The target is the acyl carrier protein of Thermoflexibacter ruber: MEQILKEFQKVLTQNFFVKPDAVGYTKSFYEDLKLSESEFVAMIAHTENAFHIQIADNEIPKIRRVRDIVKYINQSQMQ

The starting design is a minibinder of 92 residues: MEKGIKEAEELIKKVKDENTKKALTEILDLAKKREKPDSKKAINILKKYGGSDEAIINFRAAQVSVILEHGVSDEQINEFMVVAILLYLKSQ

The predicted pose of the binder on its target:
């Protein structure tokens, strides 16, 4: 969980204008991190590429906070 | 759906990279056949034709955009594949 969060923080800071200390487990992508819709979409695609996963299409609308994507990455990597 | 397919065919004709053209044509053919929809299959076709990480990320972003805008069900995924092709080509 902590290692996955750190790696996800790198994806955000390397690809978007997001400050490293702003990326917390409970932060929302739209309200707290201030991502536009297009930035959120790109964030999903970049994250999938970085972690070598593809989030199920029906799960994507449920992702709202950093913890949501971290939990999905963790569950997918336990395969 | 017929209107979207015709538009996709016209835009694909204008693609200069032959491997990209082949990949997009094959992806469009999946939508036409009404086979079980699978967004992973479309990504794998791009990889089969040597798609770069950038191309794969951009096409996946188009798929995600469609999912968020319209929702997705198994019944609608073929229509969304056509829209994803259109979004990808228009964003180049």
């Amino acid at each position: 969980m902590e290692q996955i969060l750190k790696e996800f923080q790198k994806v955000l800071t390397q690809n978007f204008f997001v400050k490293p200390d702003a990326v917390g487990y409970t932060k929302s992508f739209y309200e707290d991190l201030k991502l536009s819709e297009s930035e959120f979409v790109a964030m999903i695609a970049h994250t999938e590429n970085a972690f070598h996963i593809q989030i199920a299409d029906n799960e994507i609308p449920k992702i709202r906070r950093v913890r949501d994507i971290v939990k999905y990455i963790n569950q997918s990597q336990m395969q | 759906m017929e209107k979207g397919i015709k538009e996709a065919e016209e835009l694909i004709k204008k693609v200069k990279d032959e491997n990209t053209k082949k990949a997009l044509t094959e992806i469009l053919d999946l939508a036409k056949k009404r086979e079980k929809p699978d967004s992973k299959k479309a990504i794998n076709i791009l990889k089969k034709y040597g798609g770069s990480d950038e191309a794969i990320i951009n096409f996946r972003a188009a798929q995600v955009s469609v999912i968020l805008e319209h929702g997705v069900s198994d019944e609608q995924i073929n229509e969304f594949m056509v829209v994803a092709i259109l979004l990808y080509l228009k964003s180049q």

The site is mostly helical. One stretch of the target presents E37, F40, V41, I44, A45, H46, E48 and N49, a loop supplies Q54 and I55, and a helix beyond it adds D57, N58, I60 and P61. The binder meets this surface mainly with helix 4, joined by S39 and K40 in helix 3 and V72 in a loop.

All structures here are computed, and every statement about binding rests on a prediction for the interface, with nothing measured. Mutations are always in the binder, and each round is compared with the best design so far.

## Round 1: positions 40 and 77

What do K40R and I77M do to the starting design? Together they give a predicted gain, and both are carried forward. The binder's K40 rests against the target's Q54, whereas arginine hydrogen-bonds to that residue's backbone. Position 77, in helix 5, has no lasting target contact with either side chain. The new bond is a plausible cause, though the pairing leaves that unproven.

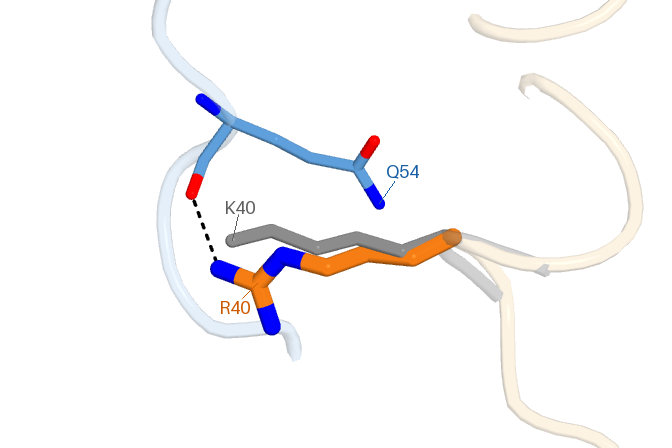
K40R beside the target's Q54, with the old side chain gray, the new one orange and the target blue. In every panel, a dashed line is a polar contact in that particular model; the text follows the consensus of the predictions, so the two can differ.

## Round 2: positions 39 and 67

How does the binder fare with S39A and I67S? It is predicted to bind more weakly. Alanine lacks the hydroxyl with which S39 hydrogen-bonds to the target's Q54 and D57. In helix 4, I67 lies against the target's D57, I60 and P61, but serine reaches only D57. The binder's D74 also comes close to D57, a like charge, so several changes could contribute.

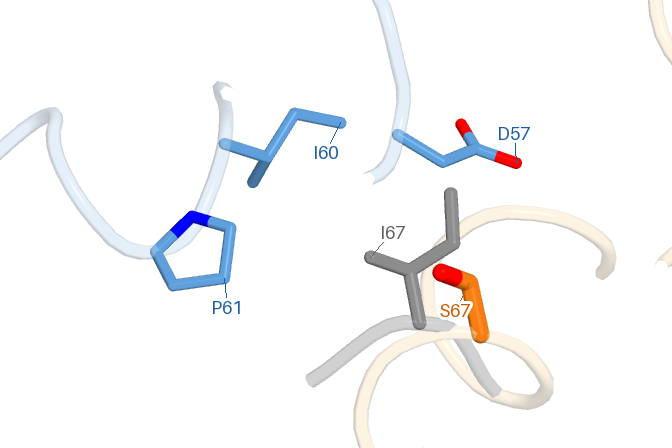
I67S with the target's D57, I60 and P61.

## Round 3: positions 67 and 72

What if I67S is paired with V72G? Predicted affinity is lower. Serine again gives up the target's I60 and P61, and glycine only grazes the target's D57, where valine sat snugly. The binder's V64 also loses the target's I44. Shrinking both side chains may leave this edge too thinly covered.

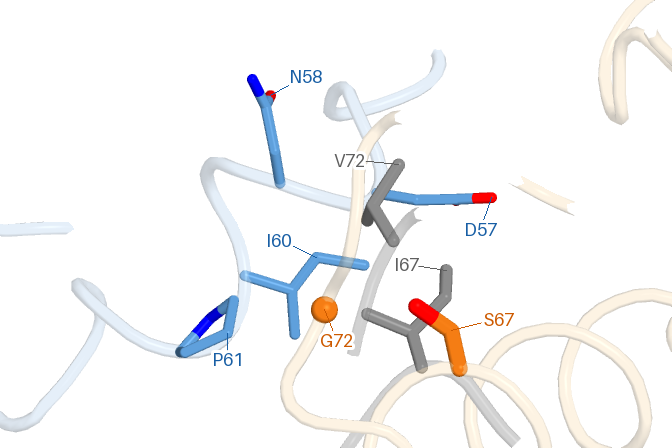
I67S and V72G with the target's D57, N58, I60 and P61.

## Round 4: positions 67 and 72

Where do I67T and V72L lead? They lead to a predicted loss. Threonine is branched like isoleucine but shorter and more polar, and it keeps only the contact with the target's D57. Leucine at 72 retains D57 and adds the target's N58, yet the wider reach does not bring the pair level.

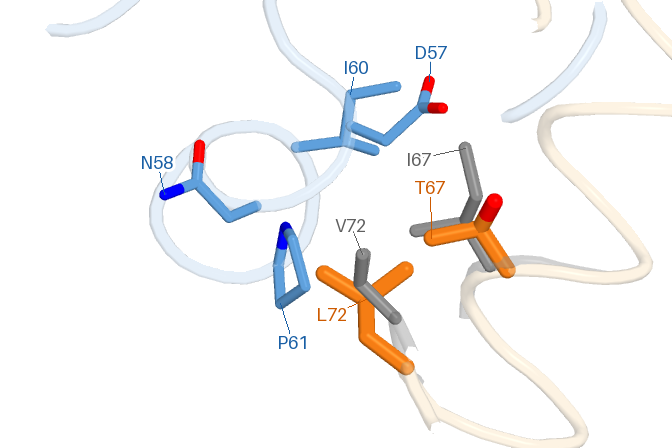
I67T and V72L with the target's D57, N58, I60 and P61.

## Round 5: position 39

What does S39G do alone? The design is predicted to bind more weakly. The hydrogen bonds to the target's Q54 and D57 disappear, and glycine merely brushes Q54. This single mutation shows that the prediction favors serine here, probably for those bonds, though glycine may also loosen helix 3.

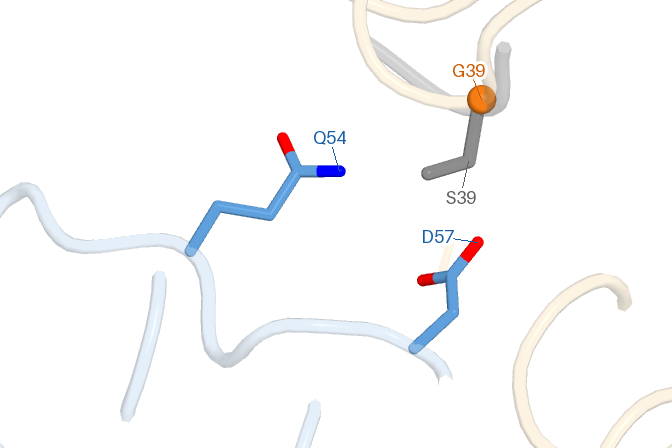
S39G with the target's Q54 and D57.

## Round 6: positions 67 and 72

How do I67R and V72L work together? Predicted affinity is far lower. Arginine might seem a natural partner for the target's acidic D57, but it touches that residue without forming a salt bridge and leaves the target's I60 and P61. L72 now has no stable contact, and the binder's V64 loses the target's I44. A long, charged side chain may disturb the fit around it.

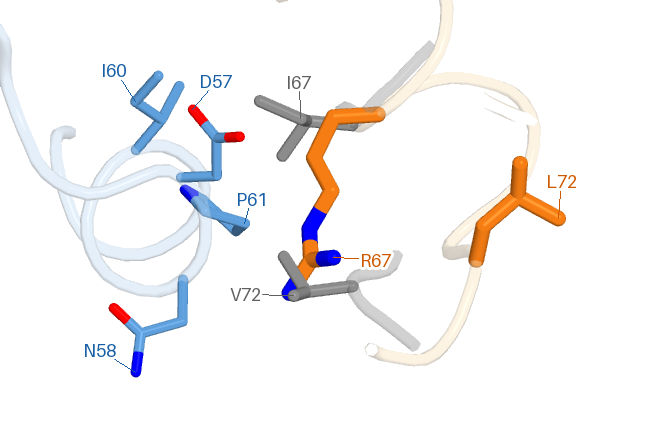
I67R and V72L with the target's D57, N58, I60 and P61.

## Round 7: positions 57 and 72

What follows from I57N with V72S? The result is a predicted loss. The binder's I57, in helix 4, spans the target's A45, H46 and N49, while polar asparagine keeps only A45. Serine at 72 still touches the target's D57. The binder's R40 also loses its backbone hydrogen bond to Q54, so the cost may extend beyond the mutated positions.

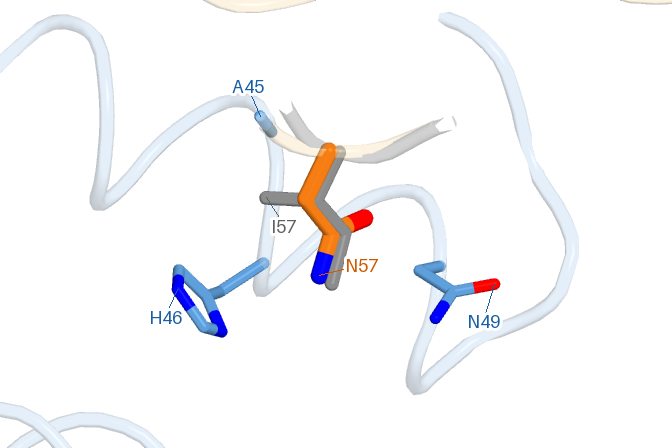
I57N with the target's A45, H46 and N49.

## Round 8: position 64

What is the effect of V64T? Predicted affinity is about the same, and the mutation is not kept. Threonine has nearly the shape of valine and meets the same hydrophobic target residues, V41, I44 and I60. Shape may matter more at this helix 4 position than the presence of a hydroxyl.

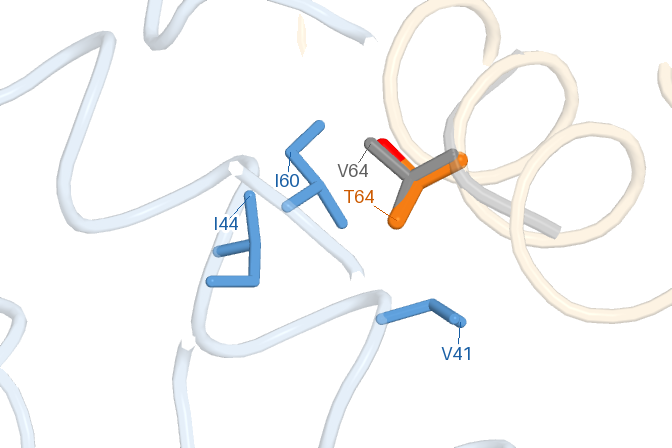
V64T with the target's V41, I44 and I60.

## Round 9: position 65

What does S65L bring? The binder is predicted to bind more tightly, and this becomes the best design so far. Serine, in helix 4, touches only the target's V41, whereas leucine covers both V41 and E37. The binder's A61 also settles against V41. Better burial of that hydrophobic residue seems to outweigh two side effects: the binder's L68 leaves the target's I60, and the binder's E69 approaches the like-charged E37.

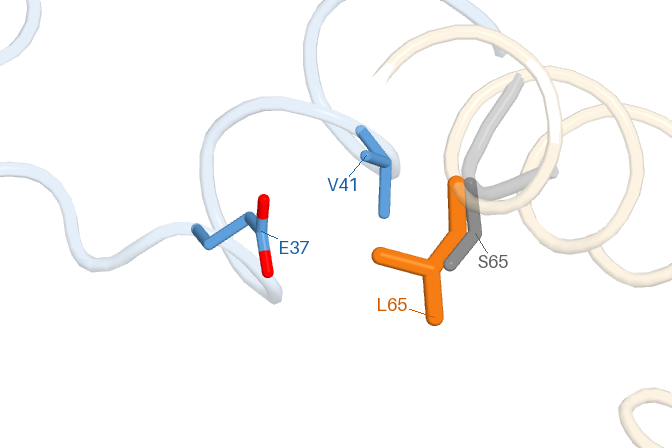
S65L with the target's E37 and V41.

## Round 10: positions 57 and 65

How does the design respond to I57H and L65M? It suffers a large predicted loss. Histidine keeps the target's A45 and H46 and hydrogen-bonds to the target's N49, while methionine meets E37 and V41 as leucine does. However, the binder's R60 loses the target's A45, and the binder's A61 loses V41. Helix 4 may sit less well, but the contacts do not fully explain so large a drop.

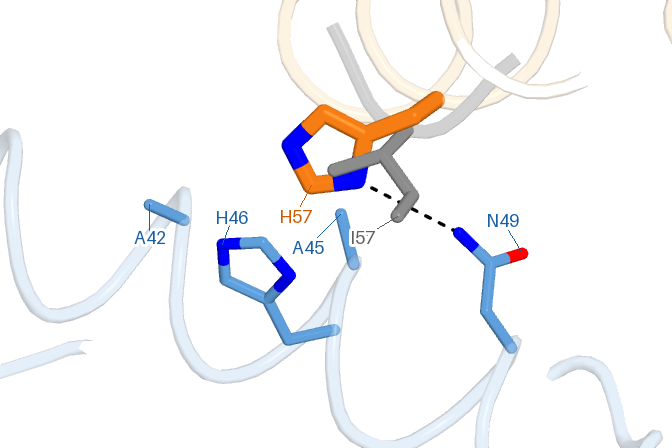
I57H with the target's A42, A45, H46 and N49.

## Round 11: positions 39 and 72

What comes of S39M and V72Y? Binding is predicted to be weaker. Methionine leans on the target's D57 but cannot replace serine's hydrogen bonds to Q54 and D57, and the neighboring R40 loses its own bond to Q54. Tyrosine at 72 adds the target's N58, while the binder's I67 slips off the target's I60. Added bulk appears to be a poor exchange for those polar contacts.

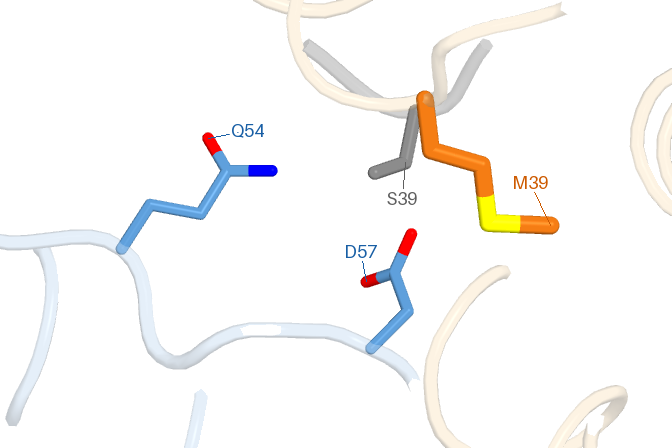
S39M with the target's Q54 and D57.

## Round 12: positions 60 and 69

What happens with R60F and E69G? Predicted affinity falls sharply, and the binder can no longer be placed reliably on the target. The binder's R60, in helix 4, forms salt bridges with the target's E48 and D57, hydrogen-bonds to the backbone of I55, and lies along A45 and Q54. Phenylalanine can make none of those polar bonds. E69G removes a like charge near the target's E37, but glycine may also weaken the helix.

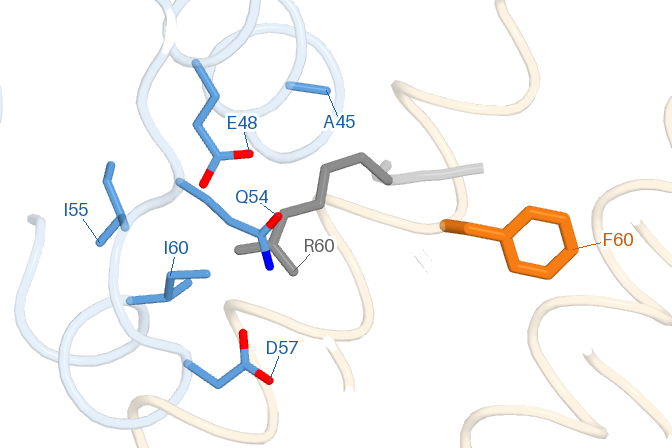
R60F, laid onto the earlier design's pose, with the target's A45, E48, Q54, I55, D57 and I60.

## Round 13: positions 57 and 69

How do I57V and E69D compare with the best design so far? The pair is predicted to bind more weakly. Valine still meets the target's A45, H46 and N49, and aspartate remains a like charge near the target's E37. These unchanged contacts do not explain the result. Both side chains are shorter, and both generally suit a helix less well than the originals.

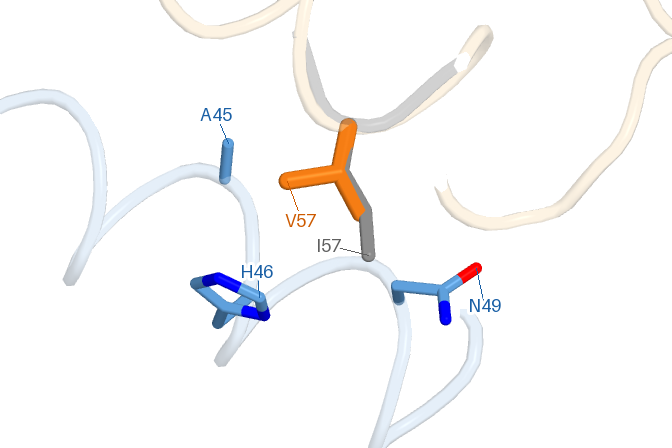
I57V with the target's A45, H46 and N49.

## Round 14: positions 44 and 49

What do N44K and Y49N change? Predicted affinity is higher, and both are carried forward. These positions in the binder's helix 3 make no lasting target contact before or after, so the contacts offer no explanation. Added positive charge might suit this acidic site, or the binder's fold might shift, but neither mutation can be credited alone.

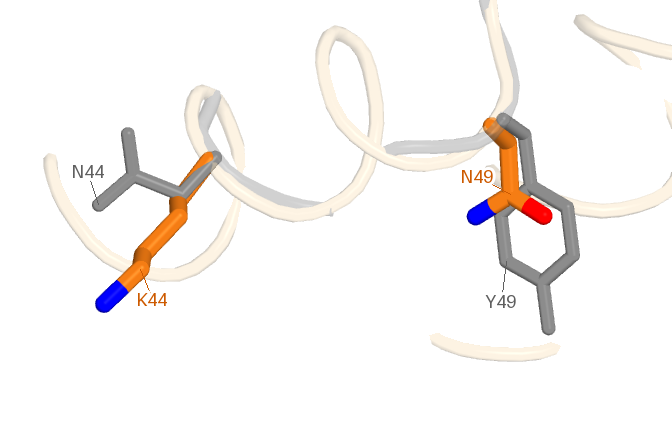
N44K and Y49N, with no target residue close enough to be drawn.

## Round 15: positions 60 and 65

What if R60F comes with L65A? The design is predicted to bind far more weakly, with no dependable placement on the target. Phenylalanine again removes the charge that pairs with the target's E48 and D57, and alanine shortens the side chain covering E37 and V41. R60F is common to this round and round 12, which points to arginine as an anchor, although it is never changed alone.

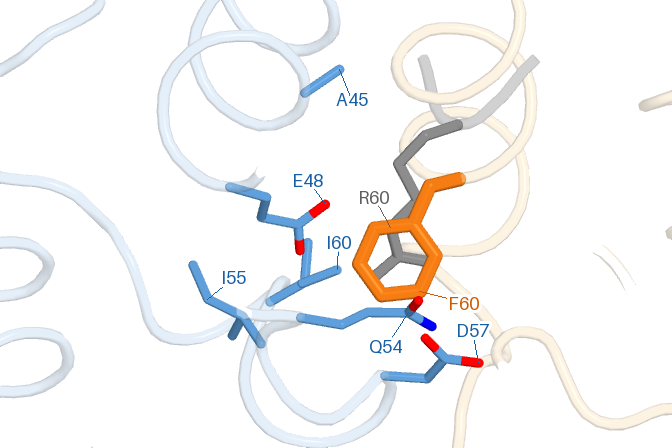
R60F, laid onto the earlier design's pose, with the target's A45, E48, Q54, I55, D57 and I60.

## Round 16: positions 40 and 67

Where do R40K and I67S leave the design? Predicted affinity is essentially unchanged, and neither is kept. Lysine touches the target's Q54 without arginine's hydrogen bond, and serine gives up the target's I60 and P61. Meanwhile, the binder's S39 gains a backbone hydrogen bond with Q54, L68 reaches P61, and V72 reaches the target's N58. These contacts may compensate, so neither R40 nor I67 looks indispensable.

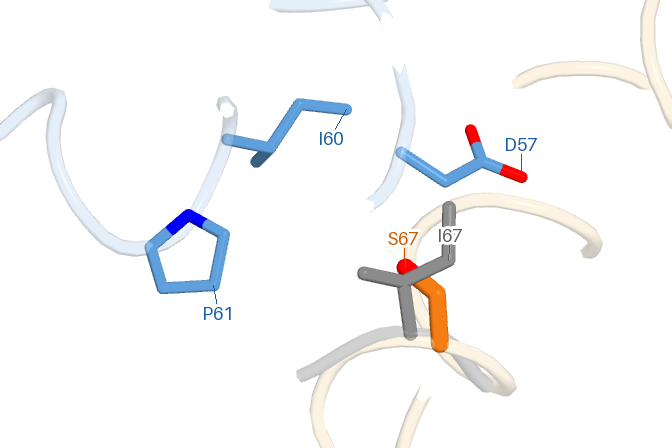
I67S with the target's D57, I60 and P61.

## The final design

The best design overall comes from round 14 and carries K40R, N44K, Y49N, S65L and I77M: MEKGIKEAEELIKKVKDENTKKALTEILDLAKKREKPDSRKAIKILKKNGGSDEAIINFRAAQVLVILEHGVSDEQMNEFMVVAILLYLKSQ

It is predicted to bind far more tightly than the starting design, with a confidently modelled interface.

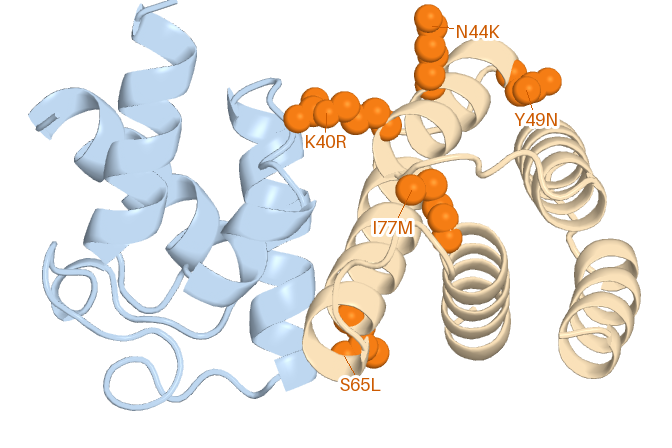
The whole final complex, with the target pale blue, the binder pale orange and the side chains that differ from the start as orange spheres.

## What this target wants

The predictions favor a helix that combines a charged anchor with hydrophobic cover. The binder's R60 appears central, bridging the target's E48 and D57. Beside it, they favor serine at binder position 39, hydrogen-bonding to Q54 and D57. Arginine at 40 adds a bond to the Q54 backbone, though lysine can serve in some settings.

Along helix 4, the predictions favor leucine at 65 over the target's V41 and E37, and a small branched residue, valine or threonine, at 64. The binder's L68 covers the target's F40. Isoleucine at 57, against the target's A45, H46 and N49, and I67 and V72, near the target's D57, are worth keeping, though all are tested only in pairs and serine at 67 is tolerated once.

The predictions argue against removing the hydroxyl at 39 and, most strongly, against the combinations that put phenylalanine at 60, arginine at 67 or histidine at 57. An extra contact alone does not ensure a predicted gain, and positions away from the interface can matter too.